Mutating a minibinder against Sphingomonas PhoU

The target was the phosphate transport system regulatory protein PhoU from Sphingomonas, possibly just one domain of it.

Target sequence: MTDDPLLLRLGQELDYARRMLDAMGDDLCSDPAVVMRHETALQTVDIAGQMLGHIATVIRSSRREEAVELIGMGDLKARLTRRSLG

Starting minibinder: MSRLVRRRIERLRRALERAPPEWRPVAQALIEEFEAVLDAEALERLRRKRREGGARPSREEFREASRILDEIEAEA

Folding the sequences together gives this model.
Amino acid sequence: MTDDPLLLRLGQELDYARRMLDAMGDDLCSDPAVVMRHETALQTVDIAGQMLGHIATVIRSSRREEAVELIGMGDLKARLTRRSLG
Amino acid sequence: MSRLVRRRIERLRRALERAPPEWRPVAQALIEEFEAVLDAEALERLRRKRREGGARPSREEFREASRILDEIEAEA
Repeated sequence: MTDDPLLLRLGQELDYARRMLDAMGDDLCSDPAVVMRHETALQTVDIAGQMLGHIATVIRSSRREEAVELIGMGDLKARLTRRSLG
Repeated sequence: MSRLVRRRIERLRRALERAPPEWRPVAQALIEEFEAVLDAEALERLRRKRREGGARPSREEFREASRILDEIEAEA
């Protein structure tokens, strides 16, 4: 885990945002008709929540490149390892 | 969405064992509805069941079962 207090706090805030999205998704997932009718929106909530959690883990890590390699979300992992080209 | 739905199914299954007997059939129907979201074969089984006259619990019954099961989970 990193020693940088700002990075630790930023990671905590990202994880809090993930928990808010998870709670919203869980509430909406109580009704199967809502899930079937709003599949794309719920998928977006789920993906965004997972992204926030993975990013929070990376930010708080002392070995961030190693933390990125553990990300199972392929698109996110690729974006985090790519050099900035625009 | 698969993660959210799987999580919902797992919570419902854990609560089902403690659910009042009168709500267990509704809770099982709710689980089947969520399984149909994840799996095409489950969806086809559910559609066949409804064509053969199987009753679908009302929206109100699903909401009440979901509320009861959530309360059981919160107490555990």

All structures here were computed, so every effect on binding is a prediction rather than a measurement.

The first trial, L4F/F62K, came out ahead of the starting design in the prediction. In helix 1, L4 had rested against the target's G25 and D46, and F4 extended that contact to D22, C29 and V45. Glycine has no side chain, so G25 plausibly left room for a broad ring. Position 62, in helix 4, made no steady contact before or after, which points to F4, although the mutations were not tested separately. Both entered the baseline.

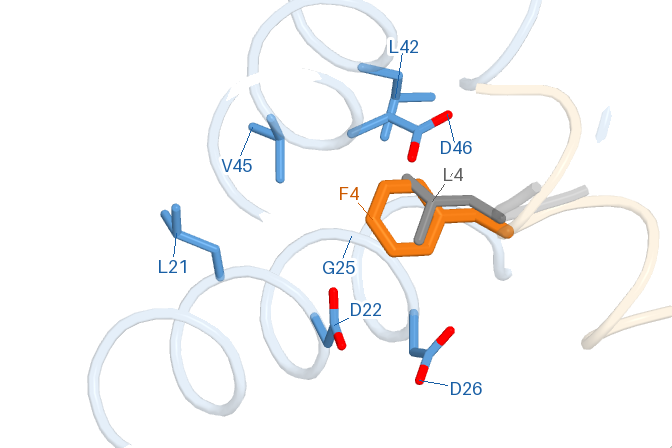
L4F near the target's D22, G25, V45 and D46, with the old side chain gray, the new one orange and target residues blue. Only one of the repeated predictions is pictured each time, with dashes for its possible hydrogen bonds; the text follows the consensus of the predictions, so the two can differ.

With R8Y/V37L, predicted affinity fell sharply. R8 in helix 1 had lain against the target's C29 and S30 and hydrogen bonded to the C29 backbone, while V37 in helix 2 had touched the target's M36. The variant could not be placed reliably on the target, so neither mutation could be singled out.

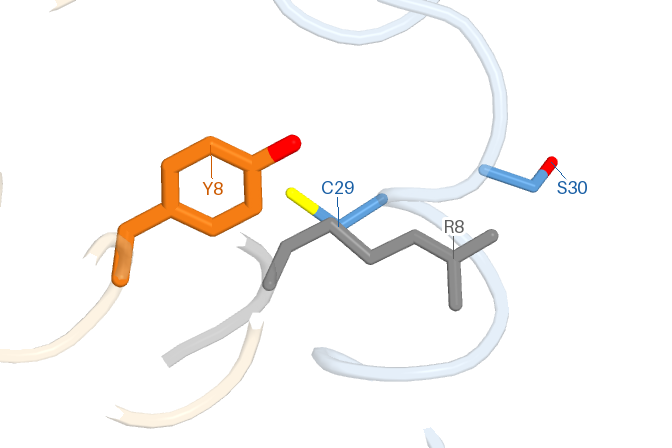
R8Y beside the target's C29 and S30, with the variant laid onto the earlier pose.

R3M was predicted to impair binding. In helix 1, R3 had formed salt bridges with the target's D22 and D46 and a hydrogen bond to the D46 backbone. Methionine still leaned on D46 but made none of these bonds, suggesting that a long side chain without charge was not enough here.

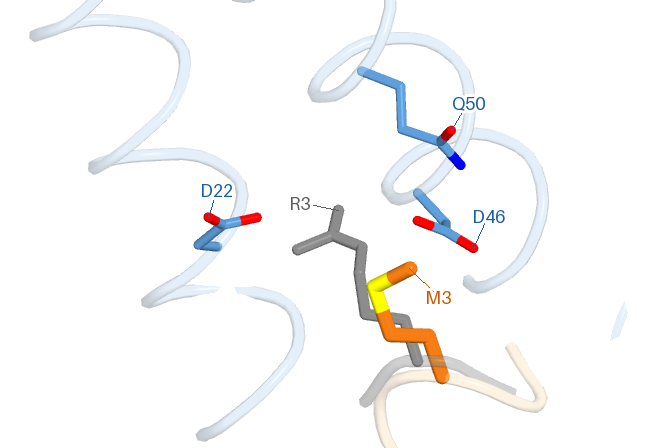
R3M with the target's D22, D46 and Q50.

R3N also came out behind in the prediction. Asparagine hydrogen bonded to the target's D46, but being short and neutral, it could not replace the salt bridges. Both substitutions suggested that this acidic patch wanted a positive charge, and the baseline kept R3.

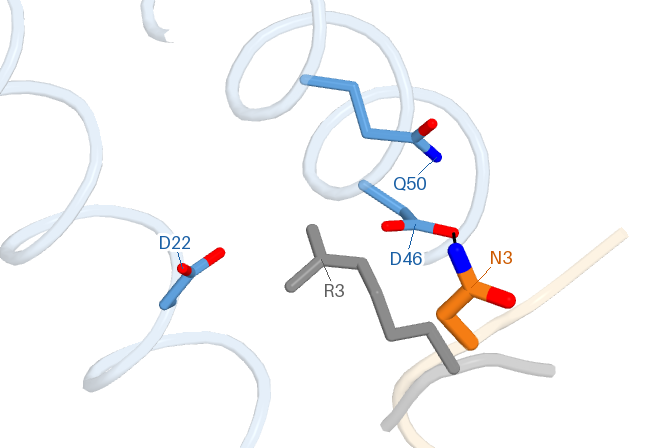
R3N with the target's D22, D46 and Q50.

M1E/R3K/R7H left predicted affinity about level with the baseline. The N-terminal M1 had nestled against the target's V35, E39, L42 and Q43, whereas E1 only grazed E39 and Q43. K3 kept the salt bridge to D22 but not to D46, and in helix 1, H7 made a hydrogen bond to the target's D26 in place of R7's salt bridge. The thinner contacts did not explain the tie, though the surviving charge at position 3 may have helped. None of these mutations was kept.

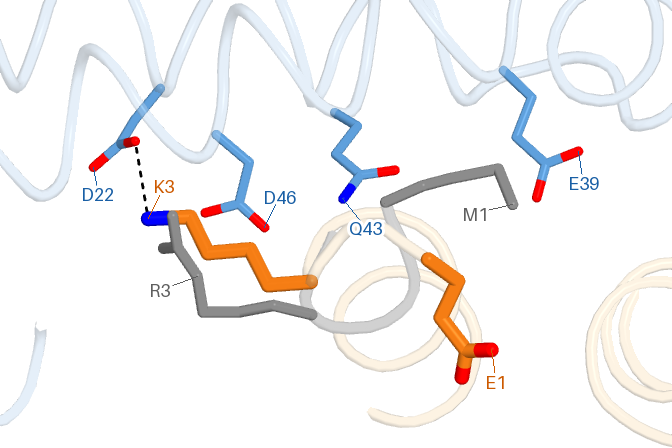
M1E and R3K near the target's D22, E39, Q43 and D46, with the old binder laid onto the new pose.

Predicted affinity rose with R8Y/F34Y/R59M. Y8 lay against the target's C29 and S30 without R8's hydrogen bond. In helix 2, F34 had covered the target's C29 through P32; Y34 touched P32, V35 and M36 and added a hydrogen bond to the C29 backbone. In helix 4, R59 had by then lost its initial salt bridge to the target's D31 and had no steady partner, while M59 settled against the nonpolar P32 and A33. The new bond and the hydrophobic contact were both plausible contributors, and all three mutations joined the baseline.

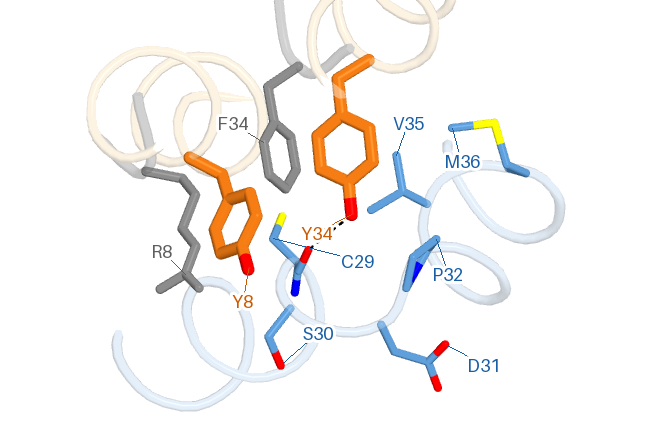
F34Y and R8Y around the target's C29, S30, P32, V35 and M36.

S2A/R7L/Y8W came out far behind in the prediction, with no dependable model of the complex. S2, in helix 1, had only brushed the target's L42 and D46. Leucine could not reproduce R7's salt bridge to D26, and tryptophan put a larger ring where Y8 had met C29 and S30. Any of the changes could have contributed.

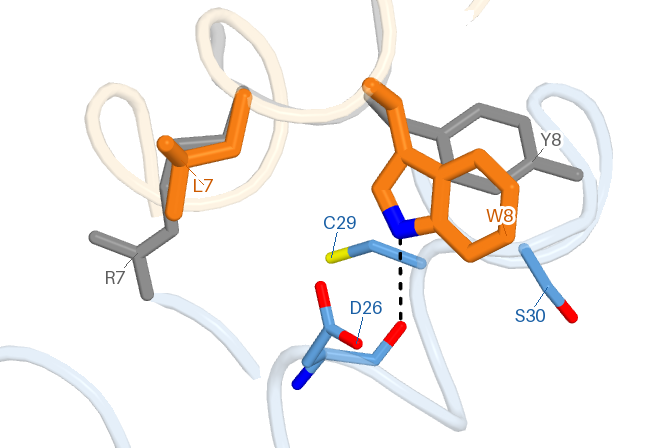
Y8W and R7L beside the target's D26, C29 and S30.

For Y8W alone, predicted affinity was lower, though less drastically. W8 kept the contacts with the target's C29 and S30 and even hydrogen bonded to the D26 backbone. Elsewhere, the binder's M1 gained contacts and its R3 and E33 lost some, so the larger ring may have shifted the fit. The milder result suggested that S2A, R7L or both had added to the previous loss.

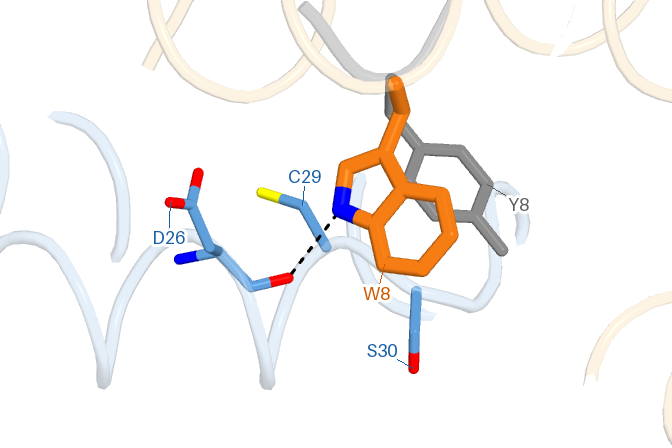
Y8W with the target's D26, C29 and S30.

Y34W/K62L was predicted to impair binding severely, and no reliable pose emerged. Y34 had hydrogen bonded to the target's C29 backbone, and K62 had come to rest on the target's P32. A bulkier ring without the hydroxyl may have fitted poorly, but K62L could not be cleared of blame.

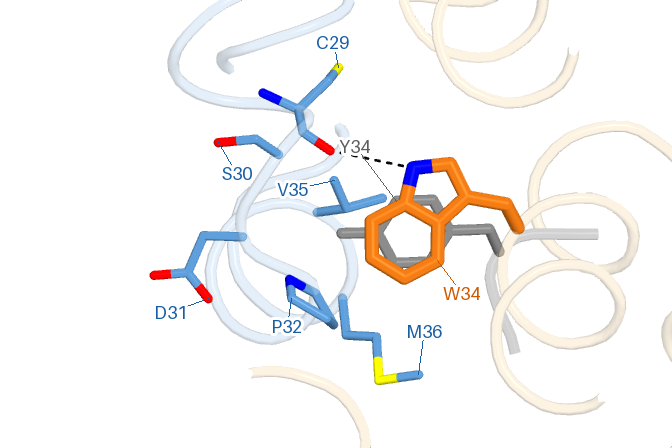
Y34W near the target's C29, P32, V35 and M36.

F4R sent predicted affinity steeply down. F4 had sat against the target's D22, G25, D26, V45 and D46, and the arginine variant found no convincing placement. Despite the surrounding aspartates, this spot appeared to need a hydrophobic group over G25 and V45, as leucine and phenylalanine had provided.

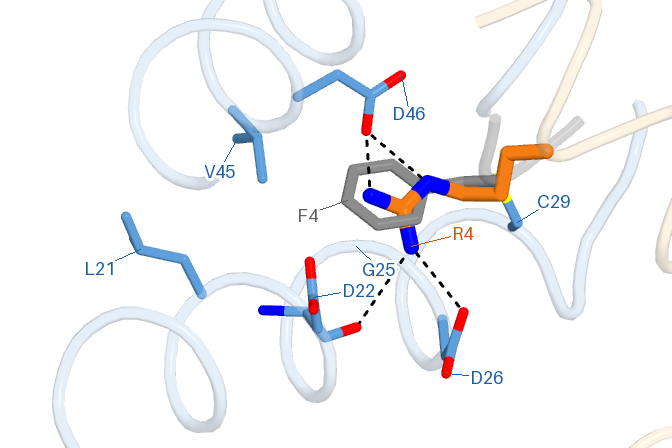
F4R among the target's D22, G25, D26, V45 and D46.

L12Q was predicted to improve binding and was carried forward. Neither side chain at this helix 1 position touched the target steadily. Elsewhere, the binder's D70 gained a hydrogen bond to the target's S30, and F4 lost contact with D26. Any benefit was presumably indirect, and the contacts did not establish a cause.

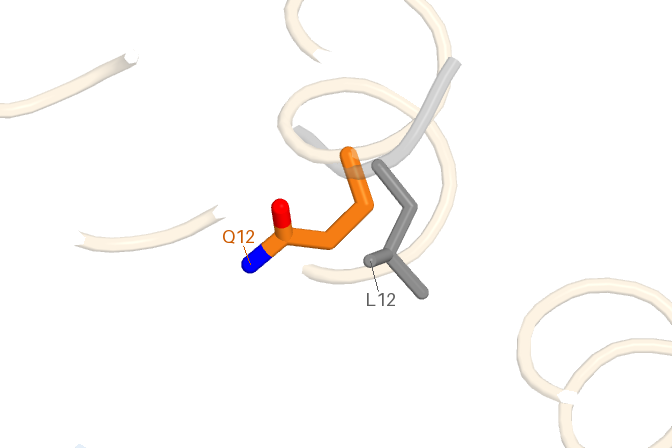
L12Q, with no target residue close enough to be drawn.

V37L by itself came out ahead in the prediction and became part of the baseline. V37 had lain against the target's M36 and E39, yet L37 merely skimmed V35. Meanwhile the binder's M1 gained contact with L42 and backbone hydrogen bonds to Q43 and D46, so a small repositioning may have helped, even though the D70 bond disappeared. R8Y and V37L had now each appeared in a favored design after faring badly together, suggesting that their effects depended on the surrounding sequence.

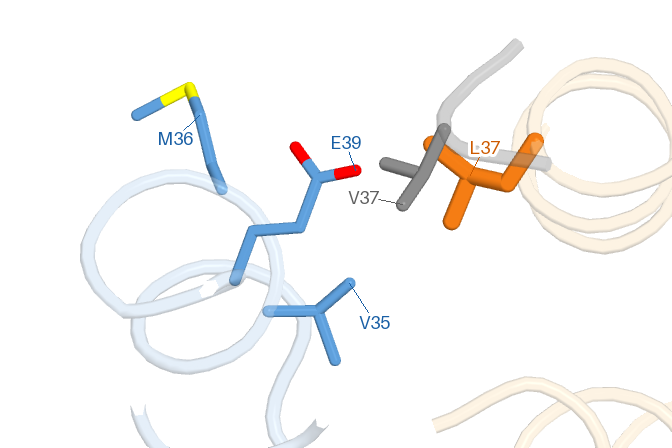
V37L with the target's V35, M36 and E39.

Predicted affinity fell with M1E. Methionine had fitted against the target's E39, L42 and Q43, but glutamate made only glancing contact with Q43 and D46, and M1's backbone hydrogen bonds were gone. The binder's S2 and R3 also lost hydrogen bonding to D46. A negative charge probably suited this acidic area poorly, a cost that the other mutations may have masked in the earlier tie.

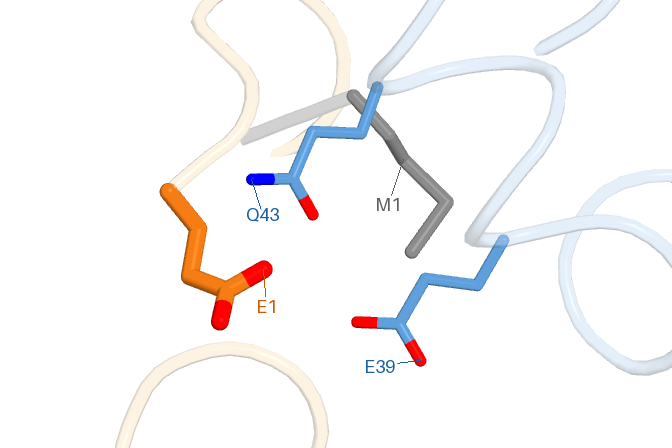
M1E near the target's E39 and Q43, with the old binder laid onto the new pose.

V5F/R7W/Y8Q landed far behind the baseline in the prediction and yielded no trustworthy pose. These helix 1 mutations enlarged V5, which had only just reached the target's C29, removed the charge that paired R7 with D26, and took away the ring lying on C29 and S30. Their effects could not be separated, although both variants with a hydrophobic residue at position 7 had now fared very poorly.

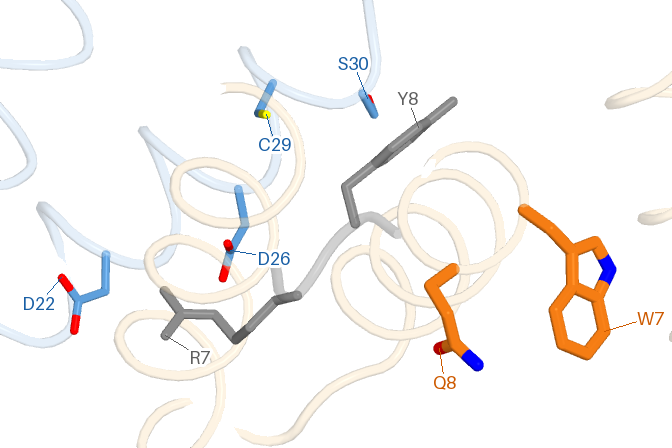
R7W and Y8Q near the target's D22, D26, C29 and S30, with the variant laid onto the earlier pose.

With Y34F, predicted affinity was much lower. F34 touched the same target residues as tyrosine, C29, P32 and V35, but lost the hydrogen bond to the C29 backbone. Only a hydroxyl had been removed, making this good evidence that the bond mattered in this baseline.

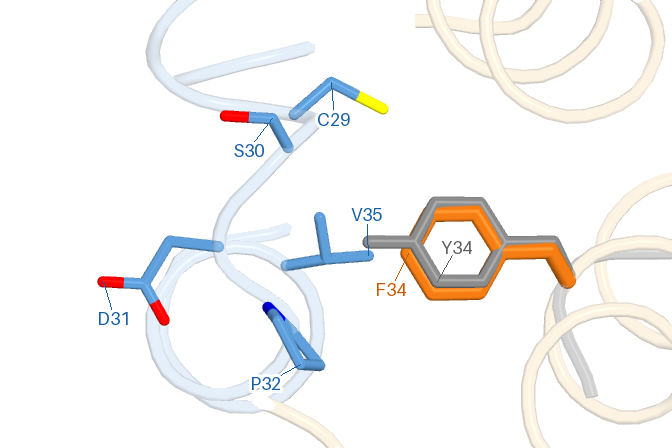
Y34F with the target's C29, P32 and V35.

R63Y was predicted to impair binding. In helix 4, R63 had formed a salt bridge with the target's D31 and leaned on P32. Tyrosine still touched P32 and hydrogen bonded to D31, but a neutral partner apparently could not stand in for the charge pair. The binder's Y8 and Y34 also lost some contact, and the baseline kept R63.

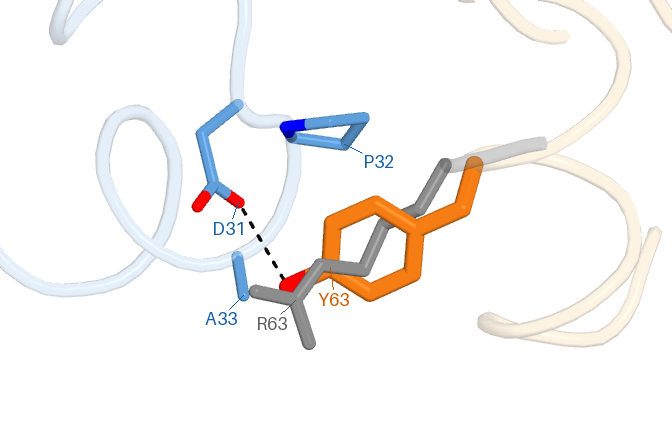
R63Y beside the target's D31, P32 and A33.

The best design overall was the baseline reached with V37L. It carried L4F/R8Y/L12Q/F34Y/V37L/R59M/F62K and came out far ahead of the start in the prediction, with a confidently modeled interface.

Final sequence: MSRFVRRYIERQRRALERAPPEWRPVAQALIEEYEALLDAEALERLRRKRREGGARPSMEEKREASRILDEIEAEA

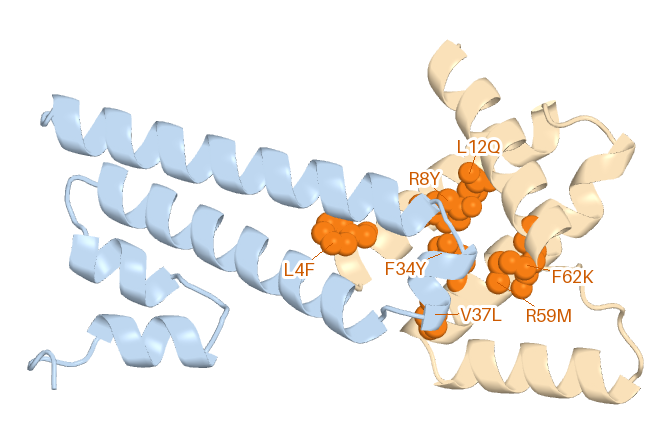
The final complex, with the target pale blue, the binder pale orange and side chains that differ from the start as orange spheres.

For this target, the predictions favored hydrophobic contacts flanked by positive charges. The clearest preferences were a hydrophobic side chain at binder position 4, with phenylalanine covering the target's G25 and V45, and tyrosine at 34, hydrogen bonding to the C29 backbone. They favored arginines at 3, 7 and 63, facing the target's D22 and D46, D26, and D31 respectively, although lysine at 3 and histidine at 7 were tolerated in one combination. Methionine suited position 1 against the target's L42 and Q43. Y8 on C29 and S30, and M59 on P32 and A33, completed the main contacts, though neither was introduced alone. Q12 and L37 were also favored, probably for indirect reasons.

The predictions argued against arginine at binder position 4, glutamate at 1, neutral residues at 3 or 63, tryptophan at 8 and losing the hydroxyl at 34. Hydrophobic residues at 7 and tryptophan at 34 also looked risky, but were tried only alongside other mutations.